User: The target is an SH3 domain-containing protein from Streptomyces.

Target sequence: MKKIRYASVAALLALGLAAGSAGSAGAAPAGSERPGLRAGERALPGEVSAQRTFTTWATKVNVRHNNADWGACNTSPSVANCPDVQGRVNPGDYFEAWCQKEGSQTVGGNPYWVYVIMPSFEGWMASYYVDHPDNVLPDVAWCG

Starting minibinder sequence: QEVVAIVADILKNNKKPSKEEIRKYGRELMKLMMEAEKNGDPDSIYEYLQSMLYALGAMLFSQ

Modelled complex:
């Protein structure tokens, strides 16, 4: 799983990559891409789909739905519209983000909510708690 | 394994599972993805499972 961290790496050969004292530890782990240039060459056809696996930086983050009215929750995610906690995630629990959308409640200055899936539950989570620097998650589709 | 065949059949034959079935199969695929990574399976196996997961997710929100 290449998601223990986000996009660690590949990136740079940056040194450091495999270098020991002498750096001849290996040839070129970075696969042939030119160093330092990740902007622009994203998602090539057939390439690994962009990483949509995330974790949280906070403890006991609620993943929510509305057991009585799915439509109310899915249309406009918020604590009020999605009152039923389906499960919780902690740092190091990795989940896939099925899609994201603007909800009706801003959390931590972030108006987006993401529909996440775990092995034992799924539902809406405020994007603020996803361990990622941007409000909008990269390569996660918008919910219809 | 069993869920993979079920989901493959759903996608190949344009079946329309219920929202609850979609969620259940999604959770099972997540288990398989985590097992594939733990076992060191080739990335193509993980990517295949992940593509099925996202195809299911698209069905859930297109209804």
């Amino acid at each position: 799983m290449k998601k223990i961290r986000y996009a660690s790496v590949a990136a740079l050969l940056a040194l450091g990559l495999a270098a020991g004292s002498a750096g001849s530890a290996g040839a070129a782990p970075a696969g042939s891409e030119r160093p330092g240039l990740r902007a622009g060459e994203r998602a090539l056809p057939g390439e690994v789909s962009a990483q949509r696996t995330f974790t949280t930086w906070a403890t006991k983050v609620n993943v929510r739905h509305n057991n009585a009215d799915w439509g109310a929750c899915n249309t406009s995610p918020s604590v009020a519209n999605c009152p039923d906690v389906q499960g919780r995630v902690n740092p190091g629990d990795y989940f896939e983000a099925w899609c994201q959308k603007e909800g009706s409640q801003t959390v931590g200055g972030n108006p987006y909510w993401v529909y996440v899936i775990m092995p034992s539950f799924e539902g809406w989570m405020a994007s603020y708690y996803v361990d990622h620097p941007d409000n909008v998650l990269p390569d996660v589709a918008w919910c219809g | 394994q069993e869920v993979v065949a079920i989901v493959a059949d759903i996608l190949k034959n344009n079946k329309k599972p219920s929202k609850e079935e979609i969620r259940k199969y999604g959770r099972e695929l997540m288990k398989l993805m985590m097992e594939a990574e733990k076992n060191g399976d080739p990335d193509s196996i993980y990517e295949y499972l992940q593509s099925m997961l996202y195809a299911l997710g698209a069905m859930l929100f297109s209804q």

Expert: Every structure and binding outcome discussed here is a computational prediction, not a measurement.

User: What do R23F and M30Y do in the binder's second helix?

Expert: This mutant ranks lower, so the starting design remains the baseline. Binder R23 lies against target W70 and forms a salt bridge with E122, while binder M30 nestles among target E96, I117, M118 and P119. The mutant has no reliable placement. Lost charge or a poorly fitting ring could be responsible.

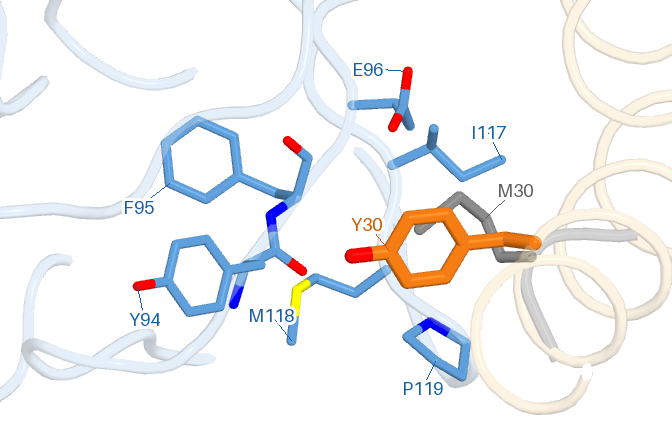
M30Y overlaid on the earlier pose, with the old side chain gray, the new one orange, and target residues including E96, I117 and P119 blue. The close-ups each come from a single predicted structure, whose polar contacts are dashed; only those that persist from model to model count as bonds in the text.

User: What about Y54V, in the third helix?

Expert: Y54V is expected to hurt. The tyrosine touches target R52 and W98 and hydrogen-bonds to E96 and the A97 backbone. Valine lacks both its reach and its hydroxyl, which may explain why the docking becomes uncertain.

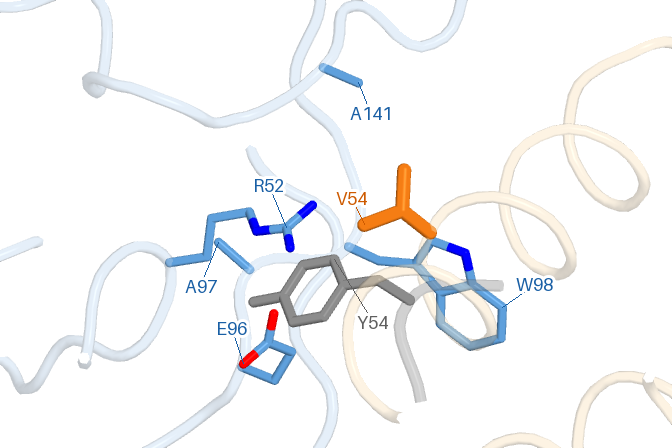
Y54V beside target R52, E96, A97 and W98.

User: And L60Y, near that helix's end?

Expert: L60Y ranks higher and becomes the baseline. Tyrosine keeps leucine's contacts with target W98 and Y115, reaches W70, and hydrogen-bonds to H65 and N74. A ring with a polar tip seems to suit this aromatic patch and its polar rim. Elsewhere, binder R23 gains contact with target H65, and binder L53 loses target I117.

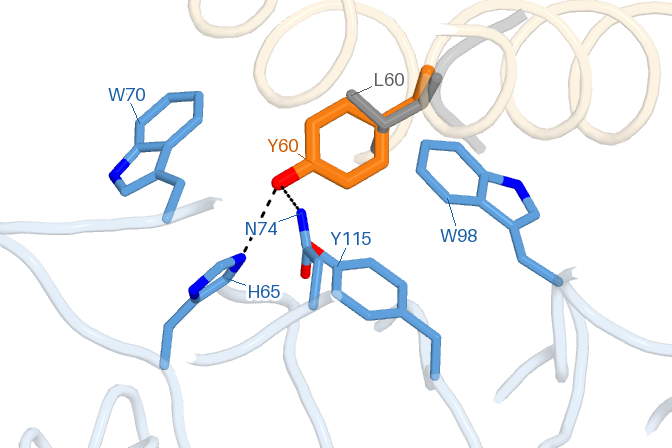
L60Y among target H65, W70, N74, W98 and Y115.

User: How does G26I with F61Y fare?

Expert: It ranks far worse, with no dependable binding geometry. Binder G26, in the second helix, grazes target W98 and I117, and binder F61 sits against target N74, W98, C99, Y115 and W124. Either the branched side chain or the added hydroxyl may crowd a close fit.

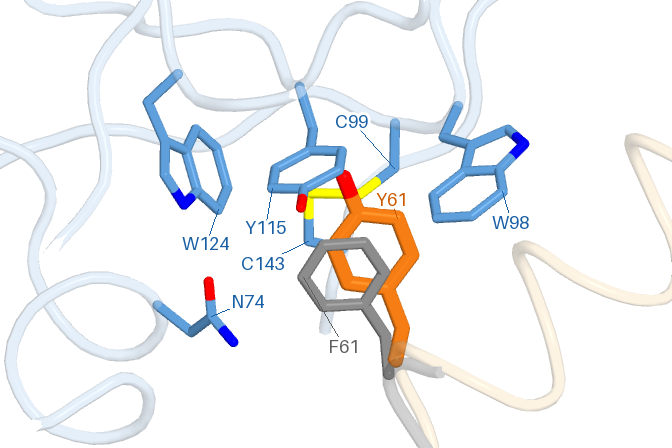
F61Y on the earlier pose, near target N74, W98, C99, Y115 and W124.

User: What happens with G57I and Y60I in the third helix?

Expert: The predicted effect is strongly negative, and the binder's position is unresolved. Isoleucine at 60 cannot make tyrosine's hydrogen bonds to target H65 and N74. Binder G57 just brushes target W98, so a side chain there might also hold the helix away.

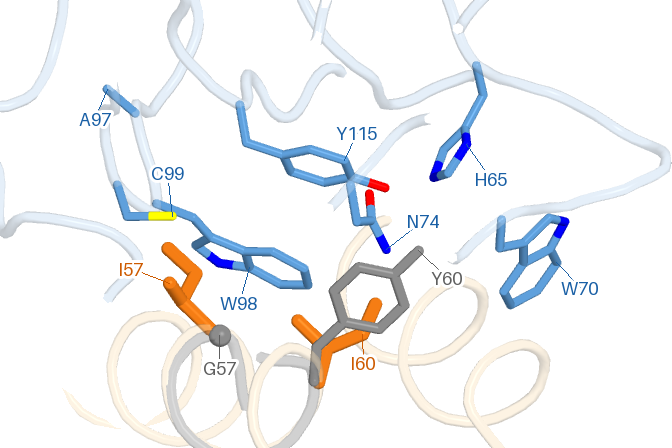
Y60I and G57I on the earlier pose, with target H65, N74, W98 and Y115.

User: Suppose the mutations are R27Q and Q50L?

Expert: That mutant ranks much lower and finds no convincing fit. Binder R27 runs along target P119 through E122, forming a salt bridge with E122, and binder Q50 hydrogen-bonds to target E96. Glutamine lacks the charge and leucine the polar group, so either loss could matter.

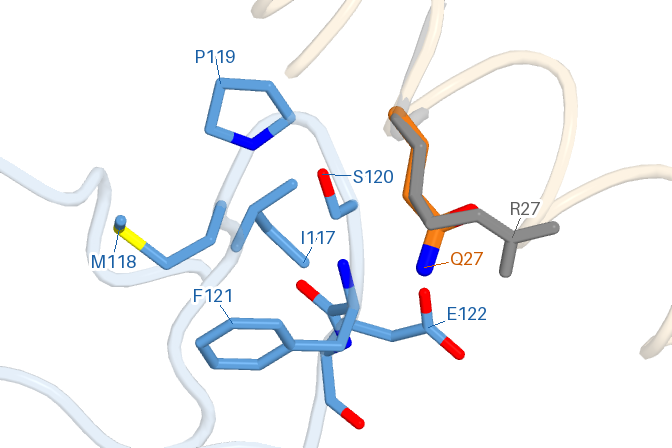
R27Q on the earlier pose, alongside target P119, S120, F121 and E122.

User: What about K19L with G26M in the second helix?

Expert: Together they are predicted to be very harmful. In the baseline, binder K19 rests on target W70, but the mutant's contacts cannot be trusted. Methionine at 26 may lack room beside target W98 and I117, though its effect is not isolated.

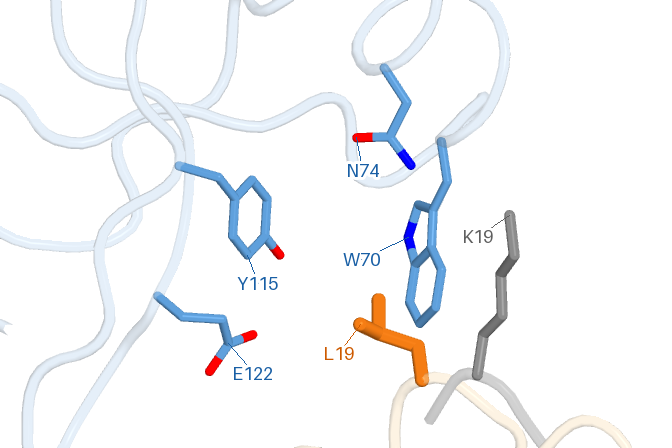
K19L on the earlier pose, near target W70, N74, Y115 and E122.

User: And K31A in the second helix with Q50R in the third?

Expert: This pair is expected to help, and it joins L60Y in the baseline. Alanine still touches target P119, as lysine does. Arginine at 50 turns a hydrogen bond with target E96 into a salt bridge and lies against target R52 despite their like charges. The binder shifts, and its Y60 leaves target W70. The new charge pairing plausibly outweighs the repulsion, but neither mutation can be credited alone.

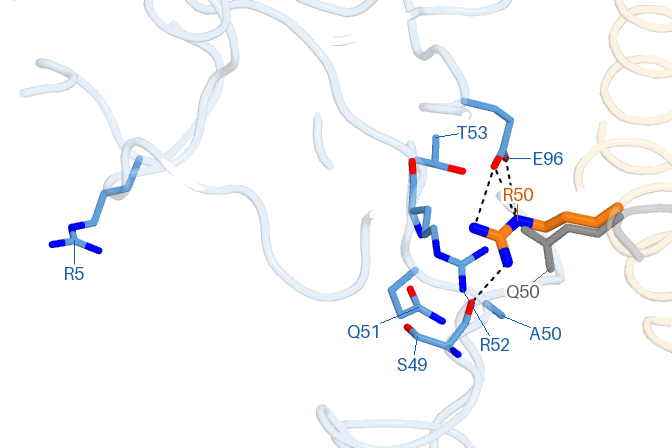
Q50R with target R52, T53 and E96.

User: How does Y54W compare?

Expert: Y54W ranks worse. The binder moves, and tryptophan only skims target E96 and A97, giving up tyrosine's hydrogen bonds to them and its contact with target W98. Taken with Y54V, this suggests that the site favors tyrosine's particular shape and hydroxyl.

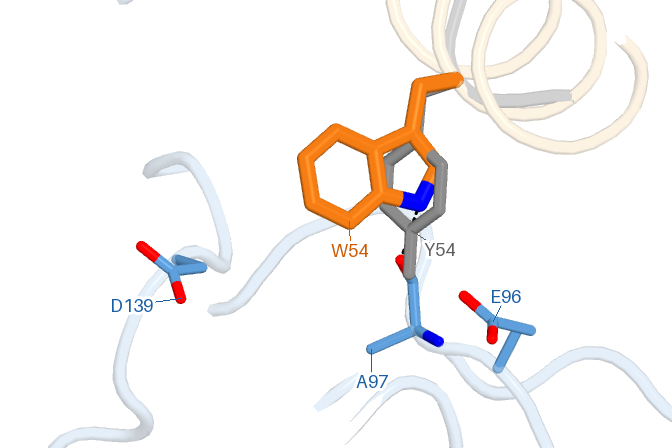
Y54W near target E96, A97 and D139, with the old binder overlaid on the new pose.

User: What do R27M and M33I do in the second helix?

Expert: They rank far lower, leaving the docking uncertain. Methionine cannot replace binder R27's salt bridge to target E122, and isoleucine may not reach target E96 as binder M33 does. Both could contribute.

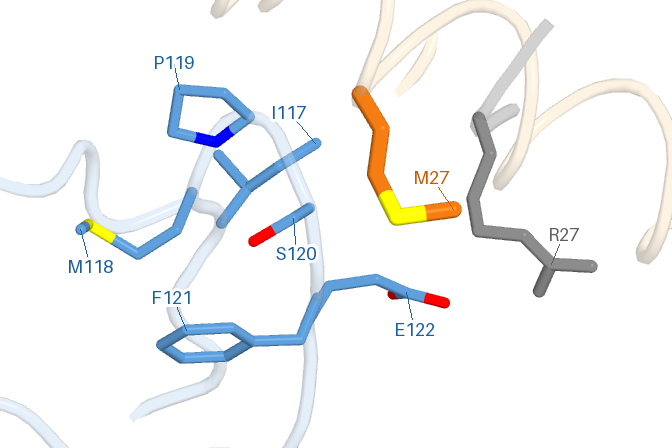
R27M beside target P119, S120, F121 and E122.

User: What about K19P and E20M, at the start of that helix?

Expert: The predicted effect is positive, and both enter the baseline. Binder K19 and E20 each touch target W70; afterward proline keeps that contact, while methionine has no lasting partner. The binder repositions, its R23 leaving target W70 and gaining a hydrogen bond to Y115. Proline often suits a helix's first turn and may help here, although the two mutations are not separated.

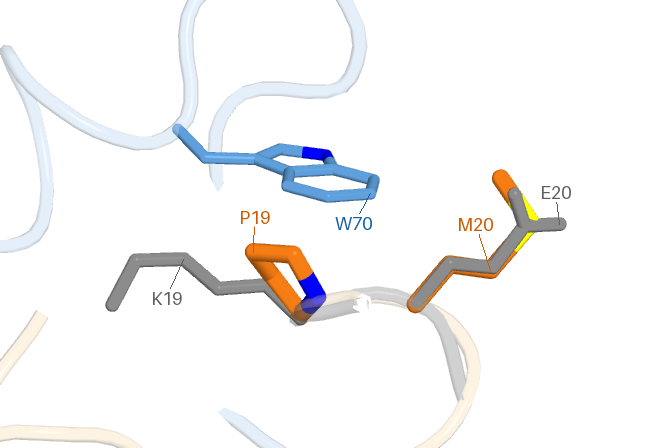
K19P and E20M beside target W70, with the old binder overlaid on the new pose.

User: How about M30Y with A31R?

Expert: This mutant ranks much worse. Tyrosine keeps methionine's neighbors, adds target T53 and hydrogen-bonds to the Y94 backbone. Arginine hydrogen-bonds to the backbone of target P119, which alanine simply touches, and binder R23 gains a hydrogen bond to target Q86. However, the binder shifts, and target E96 loses its packing with binder M33 and R50 and its hydrogen bond with binder Y46. Those losses may outweigh the gains.

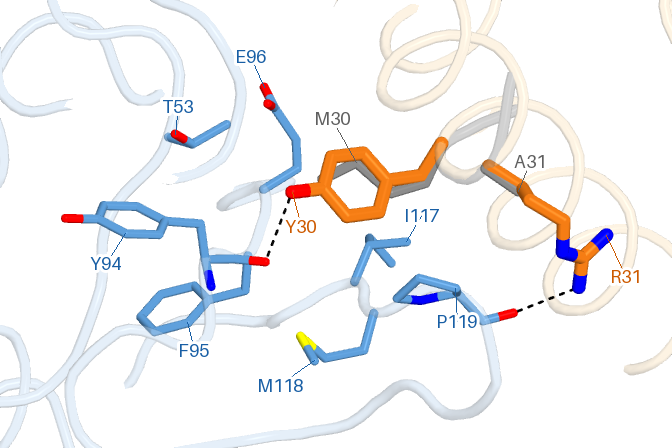
M30Y and A31R in the new pose, among target T53, Y94, E96 and P119.

User: And M33I with D43E?

Expert: The pair is predicted to be harmful. Position 43, in the binder's third helix, makes no persistent target contact with either side chain. Isoleucine at 33 loses methionine's contact with target E96, and binder Y46 loses its hydrogen bond there as the pose changes. A looser fit around that glutamate is again a plausible cause.

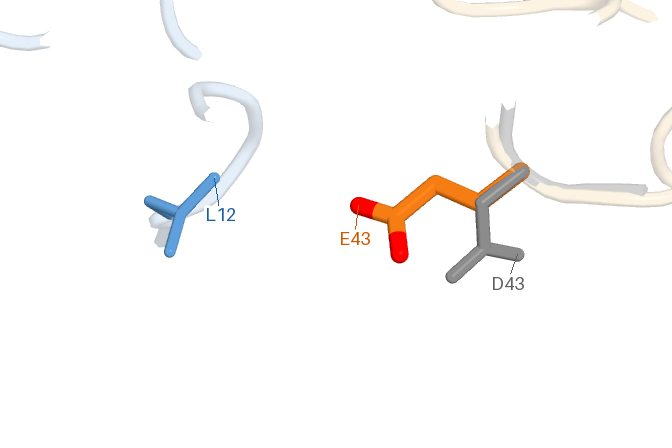
D43E in the new pose, with target L12.

User: What happens when E35D accompanies Y54W?

Expert: The mutant ranks far lower. Binder position 35, in the second helix, goes from no stable contact to grazing target Y6. Tryptophan does hydrogen-bond to target E96 here, but loses tyrosine's packing and its bond to the target A97 backbone. The binder shifts, and its Y46 again lets go of target E96. The contacts do not clearly explain why the drop exceeds that for Y54W alone.

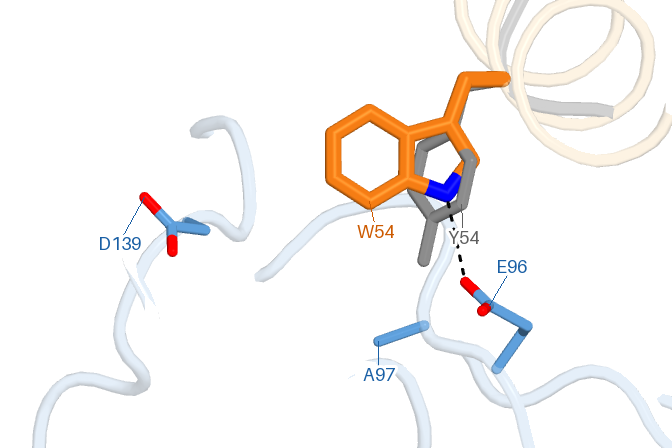
Y54W in the new pose, near target E96, A97 and D139.

User: What about R23A and R50M?

Expert: They are expected to hurt greatly, and no clear binding arrangement emerges. Binder R23 touches target H65, hydrogen-bonds to Y115 and pairs with E122, while binder R50 pairs with target E96. Removing positive charge at both glutamates is probably costly, though each mutation's share is unknown.

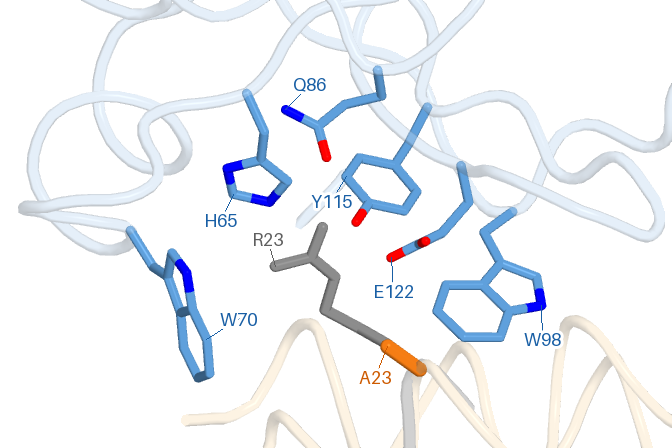
R23A on the earlier pose, near target H65, Y115 and E122.

User: And M30Y by itself?

Expert: Alone, it ranks far worse. Methionine fits among target F95, E96, I117, M118 and P119, whereas the tyrosine mutant cannot be placed reliably. A flexible chain seems to suit this pocket better than a rigid ring, consistent with both paired mutants containing M30Y.

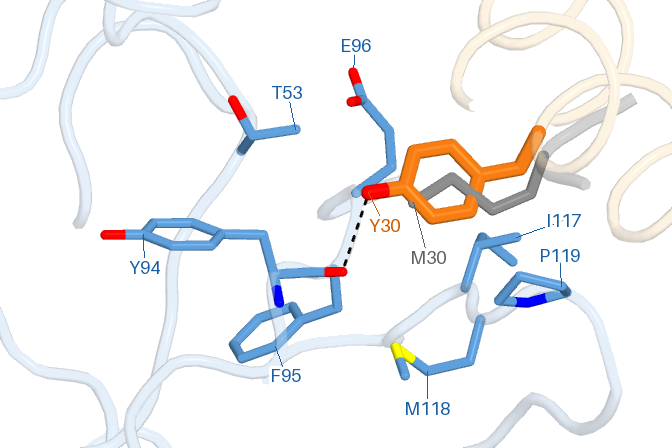
M30Y among target F95, E96, I117, M118 and P119.

User: What does G57M do?

Expert: Its predicted effect is strongly negative, with no trustworthy docking. Glycine's light touch on target W98 probably reflects a gap too tight for a large side chain, which also fits the mutant containing G57I.

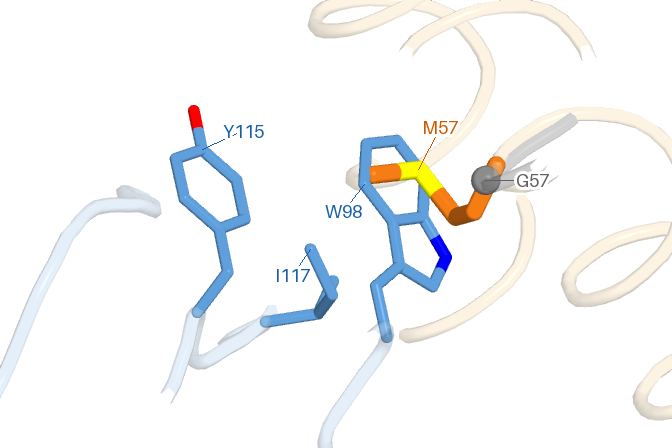
G57M on the earlier pose, beside target W98, Y115 and I117.

User: Which design ranks best overall, and what does this target want from a binder?

Expert: The best carries K19P, E20M, K31A, Q50R and L60Y. It ranks far higher than the start, and its interface is predicted with confidence.

Final sequence: QEVVAIVADILKNNKKPSPMEIRKYGRELMALMMEAEKNGDPDSIYEYLRSMLYALGAMYFSQ

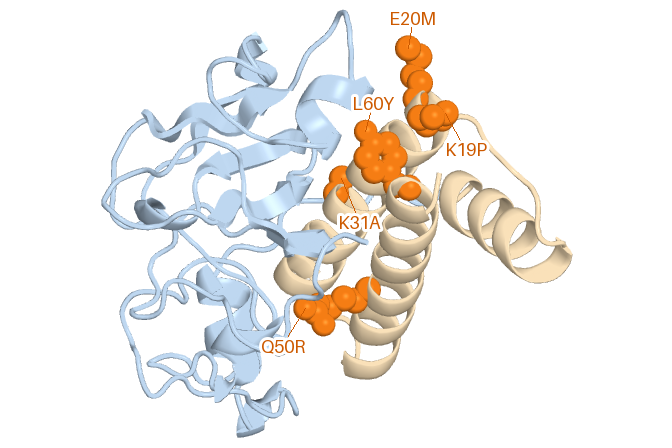
The whole final complex, with the target pale blue, the binder pale orange and side chains that differ from the start as orange spheres.

The predictions favor two helices that cover the aromatic surface around target W98 and supply partners for target E96 and E122. On the binder, arginines at 23 and 27 pair with target E122, while M33, Y46, R50 and Y54 gather around target E96.

Binder L53, Y54, Y60 and F61 cover target W98. Tyrosine is favored at 54 and 60, where it combines packing with hydrogen bonds, and L60Y is the only gain traced to a single mutation. Flexible methionine suits binder position 30, with A31 and M34 resting on target P119, and proline is accommodated at 19 beside target W70.

The predictions argue against bulk at binder G57 and, less certainly, G26, against tyrosine at 30, and against valine or tryptophan at 54. Paired mutations also suggest keeping the interface arginines charged and avoiding new contacts that come at the expense of those around target E96.